An arginine side chain poses two problems at once: its charged tip needs water or a polar partner, while its carbon stem and flat face can be covered by less polar groups. The site considered here, on a helix-turn-helix transcriptional regulator from Actinomycetes, sets several arginines alongside a loop rich in proline and valine. An 84-residue helical minibinder has to accommodate both kinds of surface.

The target sequence is: MATQLAEACPIVEVLDHVAGKWSIGIIVAAANGPVRFTELERTVEGISRRMLTLNLRKLERDGLLVRTVYPTVPPKVEYTLTDMARELYASLSGLLGWAERHRGEIACARAVYDAAS

The starting binder is: SSESERRDTLMLFRFYAKNLEEQLGVDTRPYMGIYRRIKAGDEELGEDFYIALDDITDAEDYESEQDFLRVFLKMLKRFKRKYQ

Folding the sequences together gives this model.
């Protein structure tokens, strides 16, 4: 009996960590350098402050973000992609370009489908 | 790790508590139970405190340092009620 019967595909486990509703948006928003919480809140459409905080903690736990705290009053907190996350972003670039090129086509197709029901 | 997050949270607690005393004359001793529980590894309180601290720092609309410190004090009072 194989001891690896339960979990044979580590790729699925990794995708679980990065495929969350908000994770890709946060990674994209942070791709160009350090970002602050309010910048992320504005950039990642529809995210609540609570969900942003939880997702930032998750990404930090997964090694995809580094949180830097500057000890001022009030504190300044910045989030930066790790090298691992920058590599992930590079892999996403083609998919992001595909999505940008086809966003309107997808919306149109959905509208046609919905009108036919 | 949890240990690194706890250390950072405790550092900020001490920093702002010192500023409450120096700038506003606030006696912070009533709130040190919160500090000790975080230091002892209370994960629920520690995570709740860290999230709340990020919330008040990310507001970015304070008119002065003292304005922020009053908000931090209100947060400490809320936590004292909730966890004690």
């Amino acid at each position: 009996m194989a001891t690896q019967l339960a979990e044979a595909c580590p790729i699925v486990e990794v995708l679980d960590h990065v495929a969350g509703k908000w994770s890709i948006g946060i990674i994209v928003a942070a791709a160009n350098g350090p970002v602050r919480f309010t910048e992320l809140e504005r950039t990642v459409e529809g995210i609540s402050r609570r969900m942003l905080t939880l997702n930032l903690r998750k990404l930090e736990r997964d090694g995809l973000l580094v949180r830097t705290v500057y000890p001022t009053v009030p504190p300044k907190v910045e989030y930066t992609l790790t090298d691992m996350a920058r590599e992930l972003y590079a892999s996403l670039s083609g998919l992001l370009g595909w999505a940008e090129r086809h966003r309107g086509e997808i919306a149109c197709a959905r509208a046609v489908y919905d009108a036919a029901s | 790790s949890s240990e690194s997050e706890r250390r950072d949270t405790l550092m900020l607690f001490r920093f702002y508590a010192k500023n409450l005393e120096e700038q506003l004359g606030v006696d912070t001793r009533p709130y040190m139970g919160i500090y000790r529980r975080i230091k002892a590894g209370d994960e629920e309180l520690g995570e709740d405190f860290y999230i709340a601290l990020d919330d008040i720092t990310d507001a970015e609309d304070y008119e002065s340092e003292q304005d922020f410190l009053r908000v931090f004090l209100k947060m400490l009072k809320r936590f004292k009620r909730k966890y004690q």

All structures and all changes in binding described here are computed, and none has been confirmed by measurement. Each candidate is made by replacing residues in the running best, which at first is the starting binder.

The first candidate changes Glu65 to Met in helix 4, and is predicted to lose affinity for the target. An acid gives way to a flexible nonpolar side chain, but neither version is placed reliably on the target, so there are no trustworthy contacts to explain the loss. The starting binder stays.

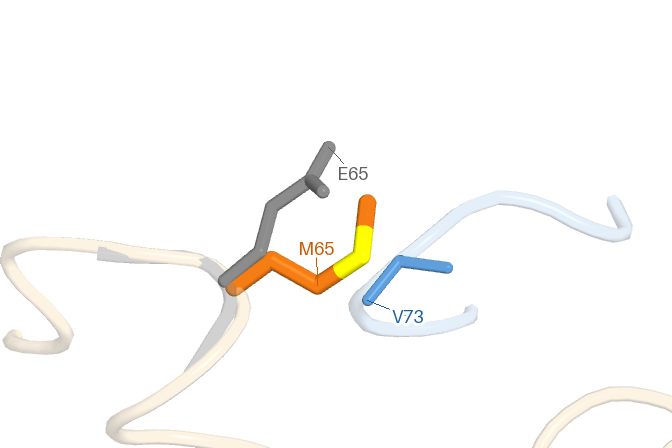
Glu65 to Met near the target's Val73, with the old binder laid onto the new pose, the old side chain gray, the new one orange and the target blue. The close-ups each come from a single predicted structure, whose polar contacts are dashed; a bond that most other predictions lack is treated as absent in the text.

The next candidate combines Tyr50 to Trp and Asp58 to Val, both in helix 3. Owing to these replacements, the modelled complex strengthens greatly. The binder now takes up a defined position, with Trp50 against the target's Arg57 and Val58 against its Phe37. An indole offers a broad face to an arginine, and valine can cover a phenyl ring without the cost of burying a charge. Either could explain the gain, and both are carried forward.

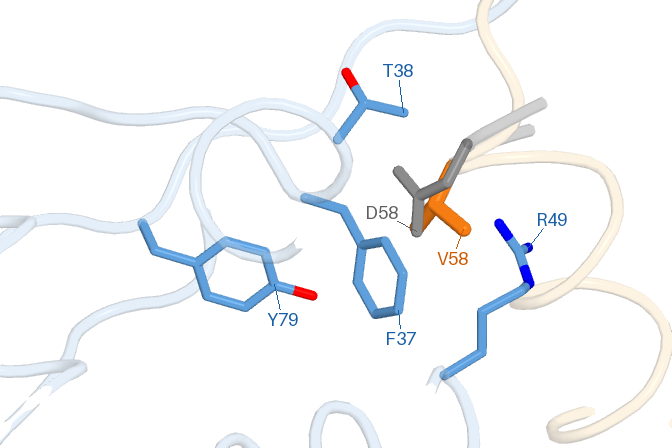
Asp58 to Val, with the target's Phe37, Thr38, Arg49 and Tyr79.

Between those two positions, Asp54 changes to His, and the predicted interaction is reinforced. The aspartate forms a salt bridge with the target's Arg67. Histidine hydrogen-bonds to that arginine and to the target's Thr53, while resting against Thr53 and Phe37. A ring that both packs and makes polar bonds seems to suit this mixed surface, even though the binder's Asp55 loses its salt bridge to the target's Arg49. His54 joins the running best.

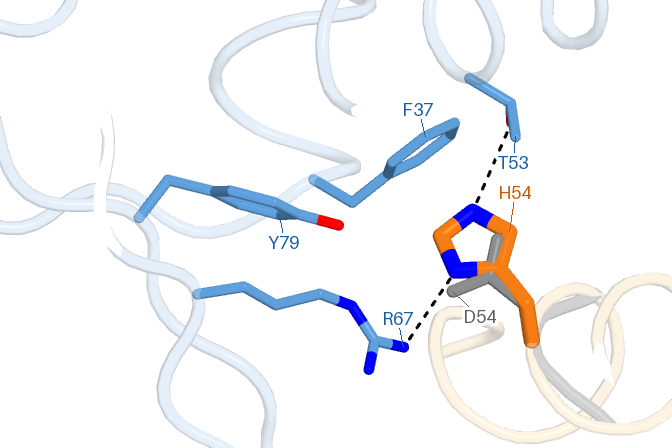
Asp54 to His, with the target's Phe37, Thr53, Arg67 and Tyr79.

Changing Trp50 to Tyr and Ile51 to Leu, neighbours in helix 3, is expected to render the binder less potent at binding the target. In the running best, Trp50 spans the target's Thr53, Arg57 and Arg67. Tyrosine keeps only Arg57, and the binder's His54 loses its hydrogen bond to Arg67. Position 51 merely grazes the target in either form, so the smaller ring is the likelier cause. Neither replacement is kept.

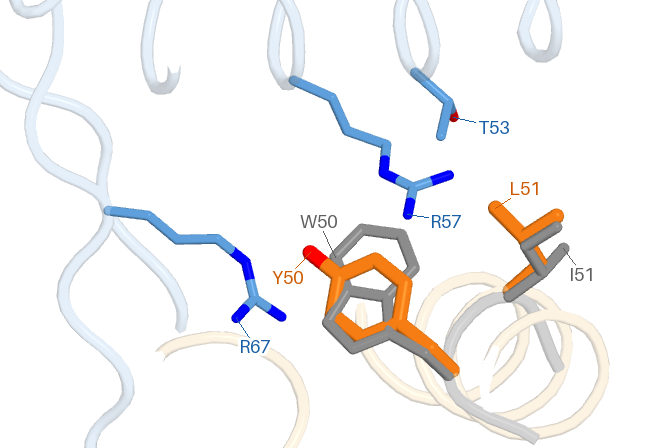
Trp50 to Tyr and Ile51 to Leu, with the target's Thr53, Arg57 and Arg67.

With Trp50 to Gln alone, predicted affinity sinks far below the running best. Glutamine finds no lasting partner where the indole lay. The binder's His54 also loses its packing on the target's Thr53 and its bond to Arg67, and the binder's Glu5 loses a salt bridge to the target's Arg57. The large ring appears to support the contacts around it as well as its own, and Trp50 stays.

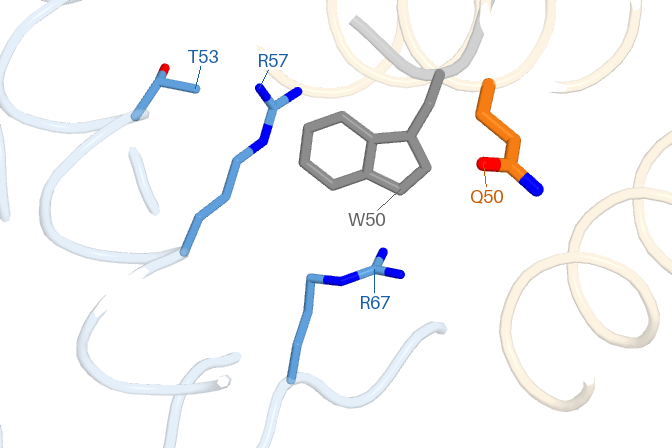
Trp50 to Gln, with the target's Thr53, Arg57 and Arg67.

A candidate carrying Glu47 to Asp in helix 3 and Glu65 to Lys in helix 4 is predicted to keep roughly the affinity of the running best. The shorter acid still pairs with the target's Arg57, and lysine lies against the target's Val73 as glutamate does. That contact plausibly uses the carbon stem, which both side chains offer despite their opposite charges. Other contacts come and go with no net benefit, and the running best is unchanged.

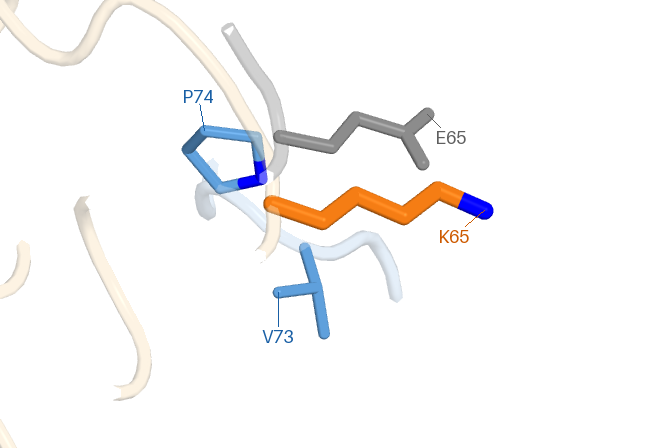
Glu65 to Lys, with the target's Val73 and Pro74.

Owing to Phe15 to Trp in helix 1 and Glu60 to Pro in the loop after helix 3, the modelled complex weakens sharply. Tryptophan keeps the phenylalanine's contacts with the target's Pro71 and Val73, gives up Thr72, and adds a hydrogen bond to the Pro71 backbone. The binder's Glu60 makes a salt bridge to the target's Arg36 and a hydrogen bond to its Thr38, whereas proline only leans on Thr38. Losing those polar bonds may be the larger cost, but the effects are not separated. Both replacements are dropped.

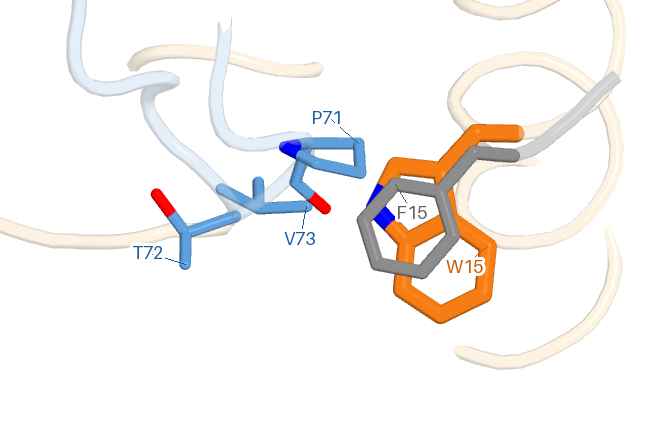
Phe15 to Trp, with the target's Pro71, Thr72 and Val73.

Next come Ile56 to Trp in helix 3 and Glu60 to Thr in the loop, which severely undermine the predicted interaction. Position 56 has no consistent contact with the target before or after. Threonine abandons the target's Arg36 and Thr38 and only brushes its Arg49, while the binder's Trp50 comes off the target's Thr53 and Arg57. The missing acid could be responsible, as could new bulk within the binder. Neither is retained.

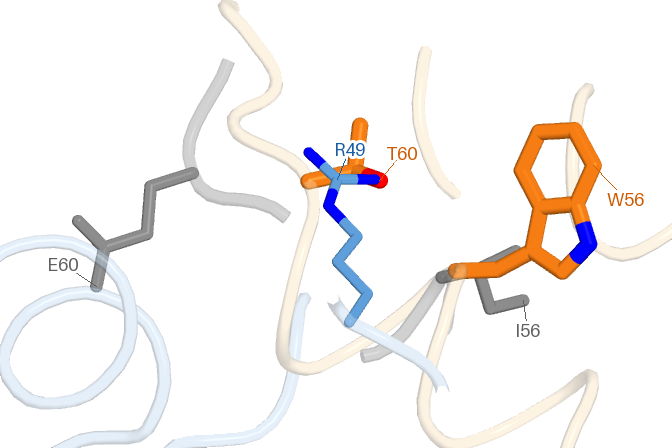
Glu60 to Thr and Ile56 to Trp near the target's Arg49, with the old binder laid onto the new pose.

Pairing Glu60 to Ser with Phe68 to Ile in helix 4 makes for a much less potent binder in the prediction. Serine, short and uncharged, holds neither of the glutamate's partners. Phe68 covers the target's Val73, Pro74 and Pro75, but isoleucine scarcely reaches Pro74. Aromatic faces sit well on proline rings, so this candidate probably gives up useful contacts in both places. It is set aside.

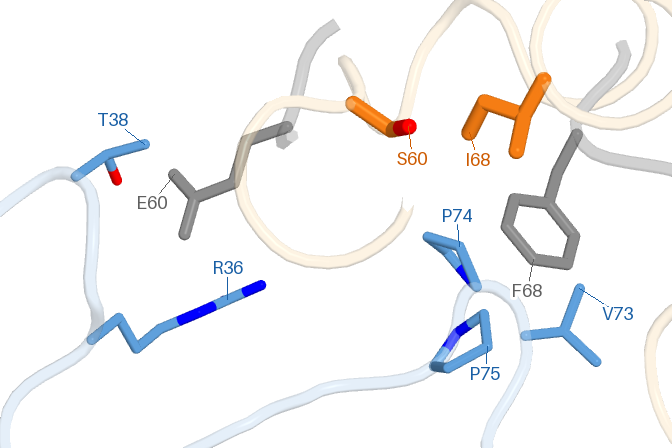
Phe68 to Ile and Glu60 to Ser, with the target's Arg36, Thr38 and Val73 to Pro75.

With Asp55 to Ile in helix 3 and Leu69 to Phe in helix 4, computed affinity falls far below the running best. Beforehand, Asp55 just touches the target's Arg49 and Leu69 rests on its Val73. Afterwards the binder cannot be placed with confidence, so the contacts do not reveal whether the lost charge or the larger ring is at fault. The running best stands.

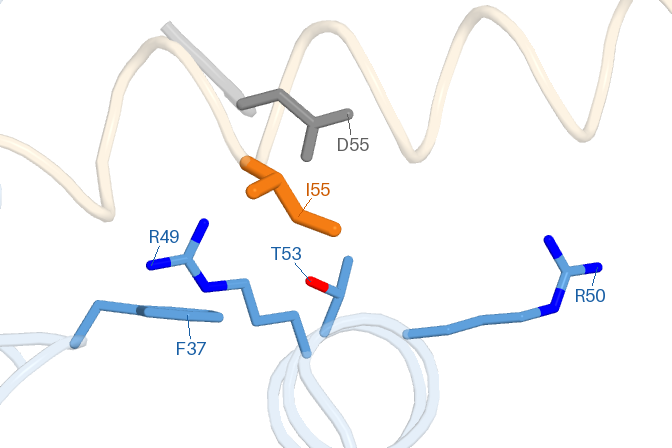
Asp55 to Ile, with the target's Phe37, Arg49, Arg50 and Thr53.

The candidate with Leu12 to Phe in helix 1 and Glu65 to Phe in helix 4 is expected to lose a great deal of affinity. Each ring meets the same target residue as its predecessor, Val69 and Val73 respectively, yet the binder's Phe15 loses contact with the target's Thr72 and Val73. One reading is that extra bulk displaces a side chain that already fits, although the contacts only partly explain so large a loss. Neither ring is kept.

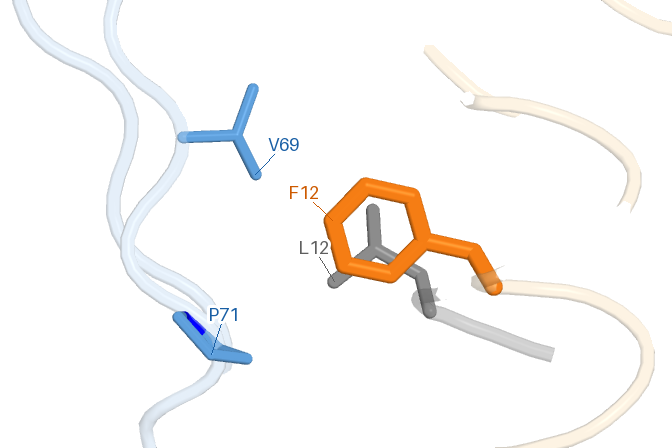
Leu12 to Phe, with the target's Val69 and Pro71.

Owing to Trp50 to Tyr, now tried on its own, the modelled complex weakens. Tyrosine reaches the target's Arg57 and Arg67 but misses Thr53, and the binder's His54 again loses its bond to Arg67. This isolates a cost that was earlier mixed with the change at position 51, and suggests that a single ring covers too little of the patch. Trp50 remains.

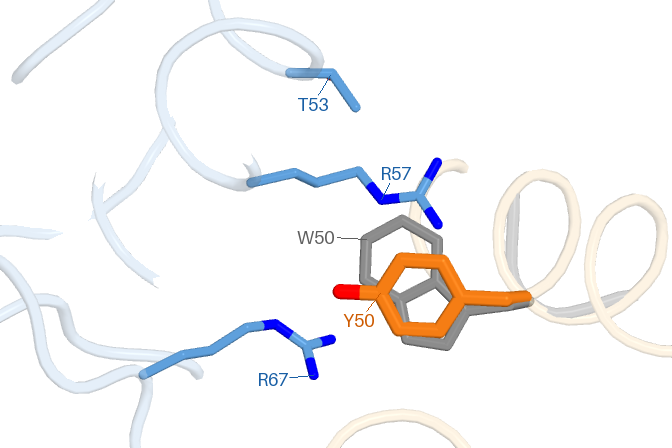
Trp50 to Tyr, with the target's Thr53, Arg57 and Arg67.

Due to Met11 to Ile in helix 1 and Glu60 to Trp in the loop, the computed interaction is badly undermined. Neither residue at position 11 engages the target steadily in this comparison. Tryptophan forfeits the glutamate's bonds to the target's Arg36 and Thr38 and finds nothing in their place, and the binder's His54 loses its hydrogen bonds to the target's Thr53 and Arg67. Size appears to be no substitute for charge here, and the pair is discarded.

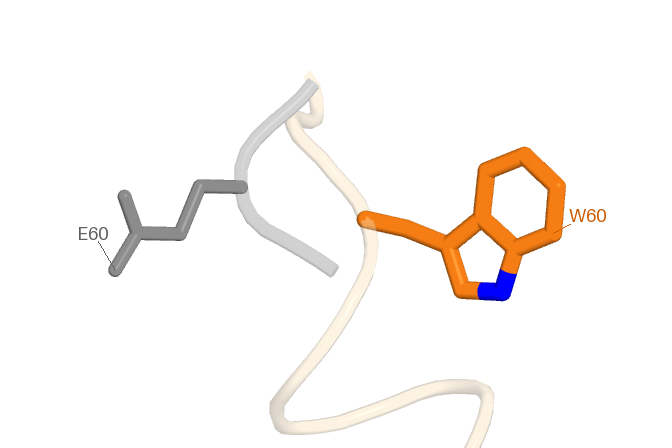
Glu60 to Trp, with the old binder laid onto the new pose and no target residue near enough to draw.

Glu60 to Asn together with Phe68 to Tyr is predicted to render the binder far less potent. Tyrosine preserves the packing on the target's Val73, Pro74 and Pro75. Asparagine, however, has no salt bridge to the target's Arg36 and only skims its Thr38, and the binder's Trp50 slips off the target's Thr53 and Arg57. This points toward position 60 without clearing the added hydroxyl at 68. Neither goes forward.

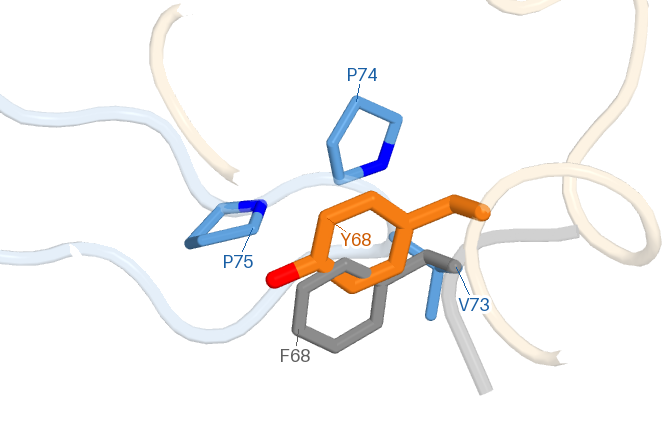
Phe68 to Tyr, with the target's Val73, Pro74 and Pro75.

When Trp50 to Tyr is combined with Arg81 to Lys in helix 4, predicted affinity drops below the running best. Position 81 makes no sustained contact with either basic side chain. Tyrosine behaves as it does alone, missing the target's Thr53 while the binder's His54 loses its bond to the target's Arg67. That is probably enough to explain the result, and the candidate is not adopted.

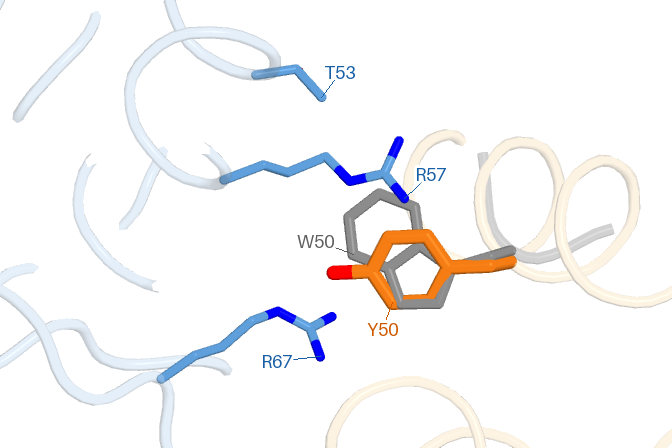
Trp50 to Tyr, beside the target's Thr53, Arg57 and Arg67.

The Glu60 to Leu candidate is predicted to lose much of its affinity. Leucine is near glutamate in size but has no carboxylate, and it lets go of the target's Arg36 and Thr38. The binder's His54 also loses its bonds to the target's Thr53 and Arg67, though it gains one to Tyr79. With no accompanying replacement, the loss belongs to position 60, which supports the same reading of the earlier pairs. Glu60 stays.

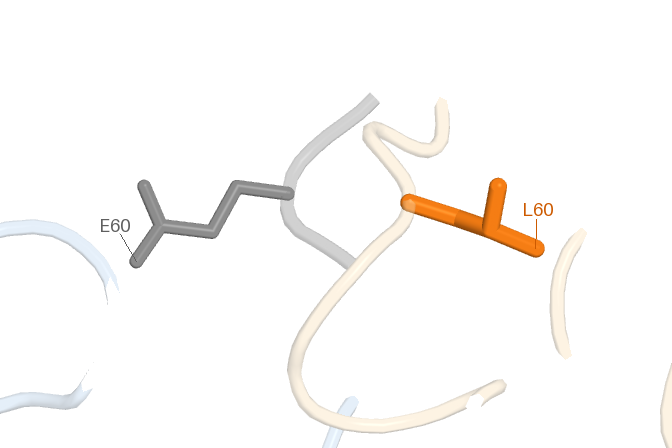
Glu60 to Leu, with the old binder laid onto the new pose and no target residue near enough to draw.

Owing to Ser4 to Lys and Tyr16 to Ile, both in helix 1, the modelled complex strengthens. Serine has no regular partner, whereas lysine forms a salt bridge with the target's own Glu60 and a hydrogen bond to the backbone of its Arg67. Isoleucine gives up the tyrosine's bond to the target's Thr72 backbone and its contact with Val73, but stays on Pro75, which the binder's Leu12 now reaches too. The new charge pair and the adjusted packing may each contribute, and both replacements enter the running best.

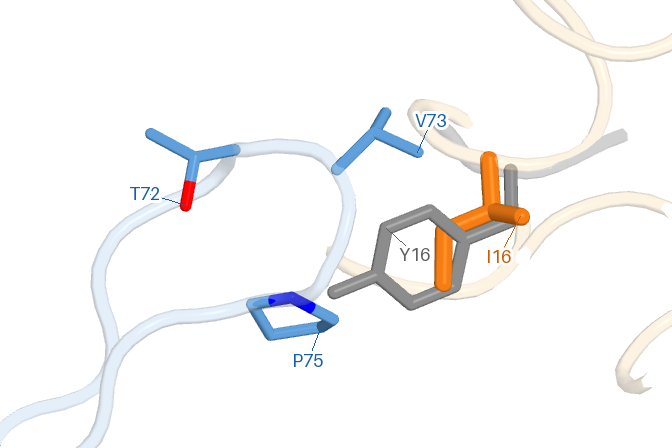
Tyr16 to Ile, with the target's Thr72, Val73 and Pro75.

Due to Ile16 to Leu in helix 1 and Ile51 to Leu in helix 3, the predicted interaction is undermined. Leu16 trades packing on the target's Pro75 for glancing contact along that loop, and position 51 stays marginal. The binder's Trp50 leaves the target's Thr53 and Arg57, and the binder's Lys4 nears the like charge of the target's Arg67, although the binder's Glu5 now pairs with that arginine. Moving side-chain branches seems enough to shift the fit, and neither change is kept.

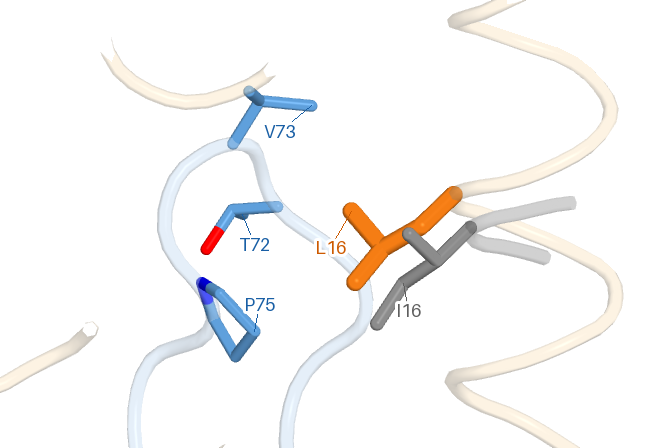
Ile16 to Leu, with the target's Thr72, Val73 and Pro75.

The best design overall carries Ser4 to Lys, Tyr16 to Ile, Tyr50 to Trp, Asp54 to His and Asp58 to Val. Its predicted binding is far better than that of the start, and its interface is modelled with confidence.

Its sequence is: SSEKERRDTLMLFRFIAKNLEEQLGVDTRPYMGIYRRIKAGDEELGEDFWIALHDITVAEDYESEQDFLRVFLKMLKRFKRKYQ

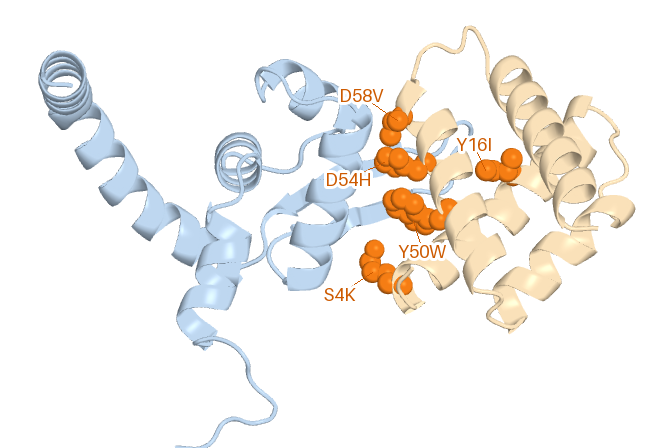
The whole final complex, with the target pale blue, the binder pale orange and the side chains that differ from the start as orange spheres.

The predictions most clearly favor two binder residues: a broad aromatic, Trp50, across the target's Thr53, Arg57 and Arg67, and an acid, Glu60, against its Arg36 and Thr38. They also favor a polar ring, His54, on the target's Thr53 and Phe37. A small hydrophobe at 58, a lysine at 4 facing the target's Glu60, and isoleucine at 16 belong to the favored design, though each was tested only as part of a pair. The target's loop from Pro71 to Pro75 appears to want closely fitted nonpolar side chains, supplied by the binder's Leu12, Phe15, Ile16, Phe68 and Leu69.

The predictions argue against shrinking the ring at binder position 50 or putting a neutral residue at 60. More tentatively, since the evidence comes from paired replacements, they also discourage removing the aromatic ring at 68 or adding bulk at 12, 65 and 69, where the existing side chains already meet the target.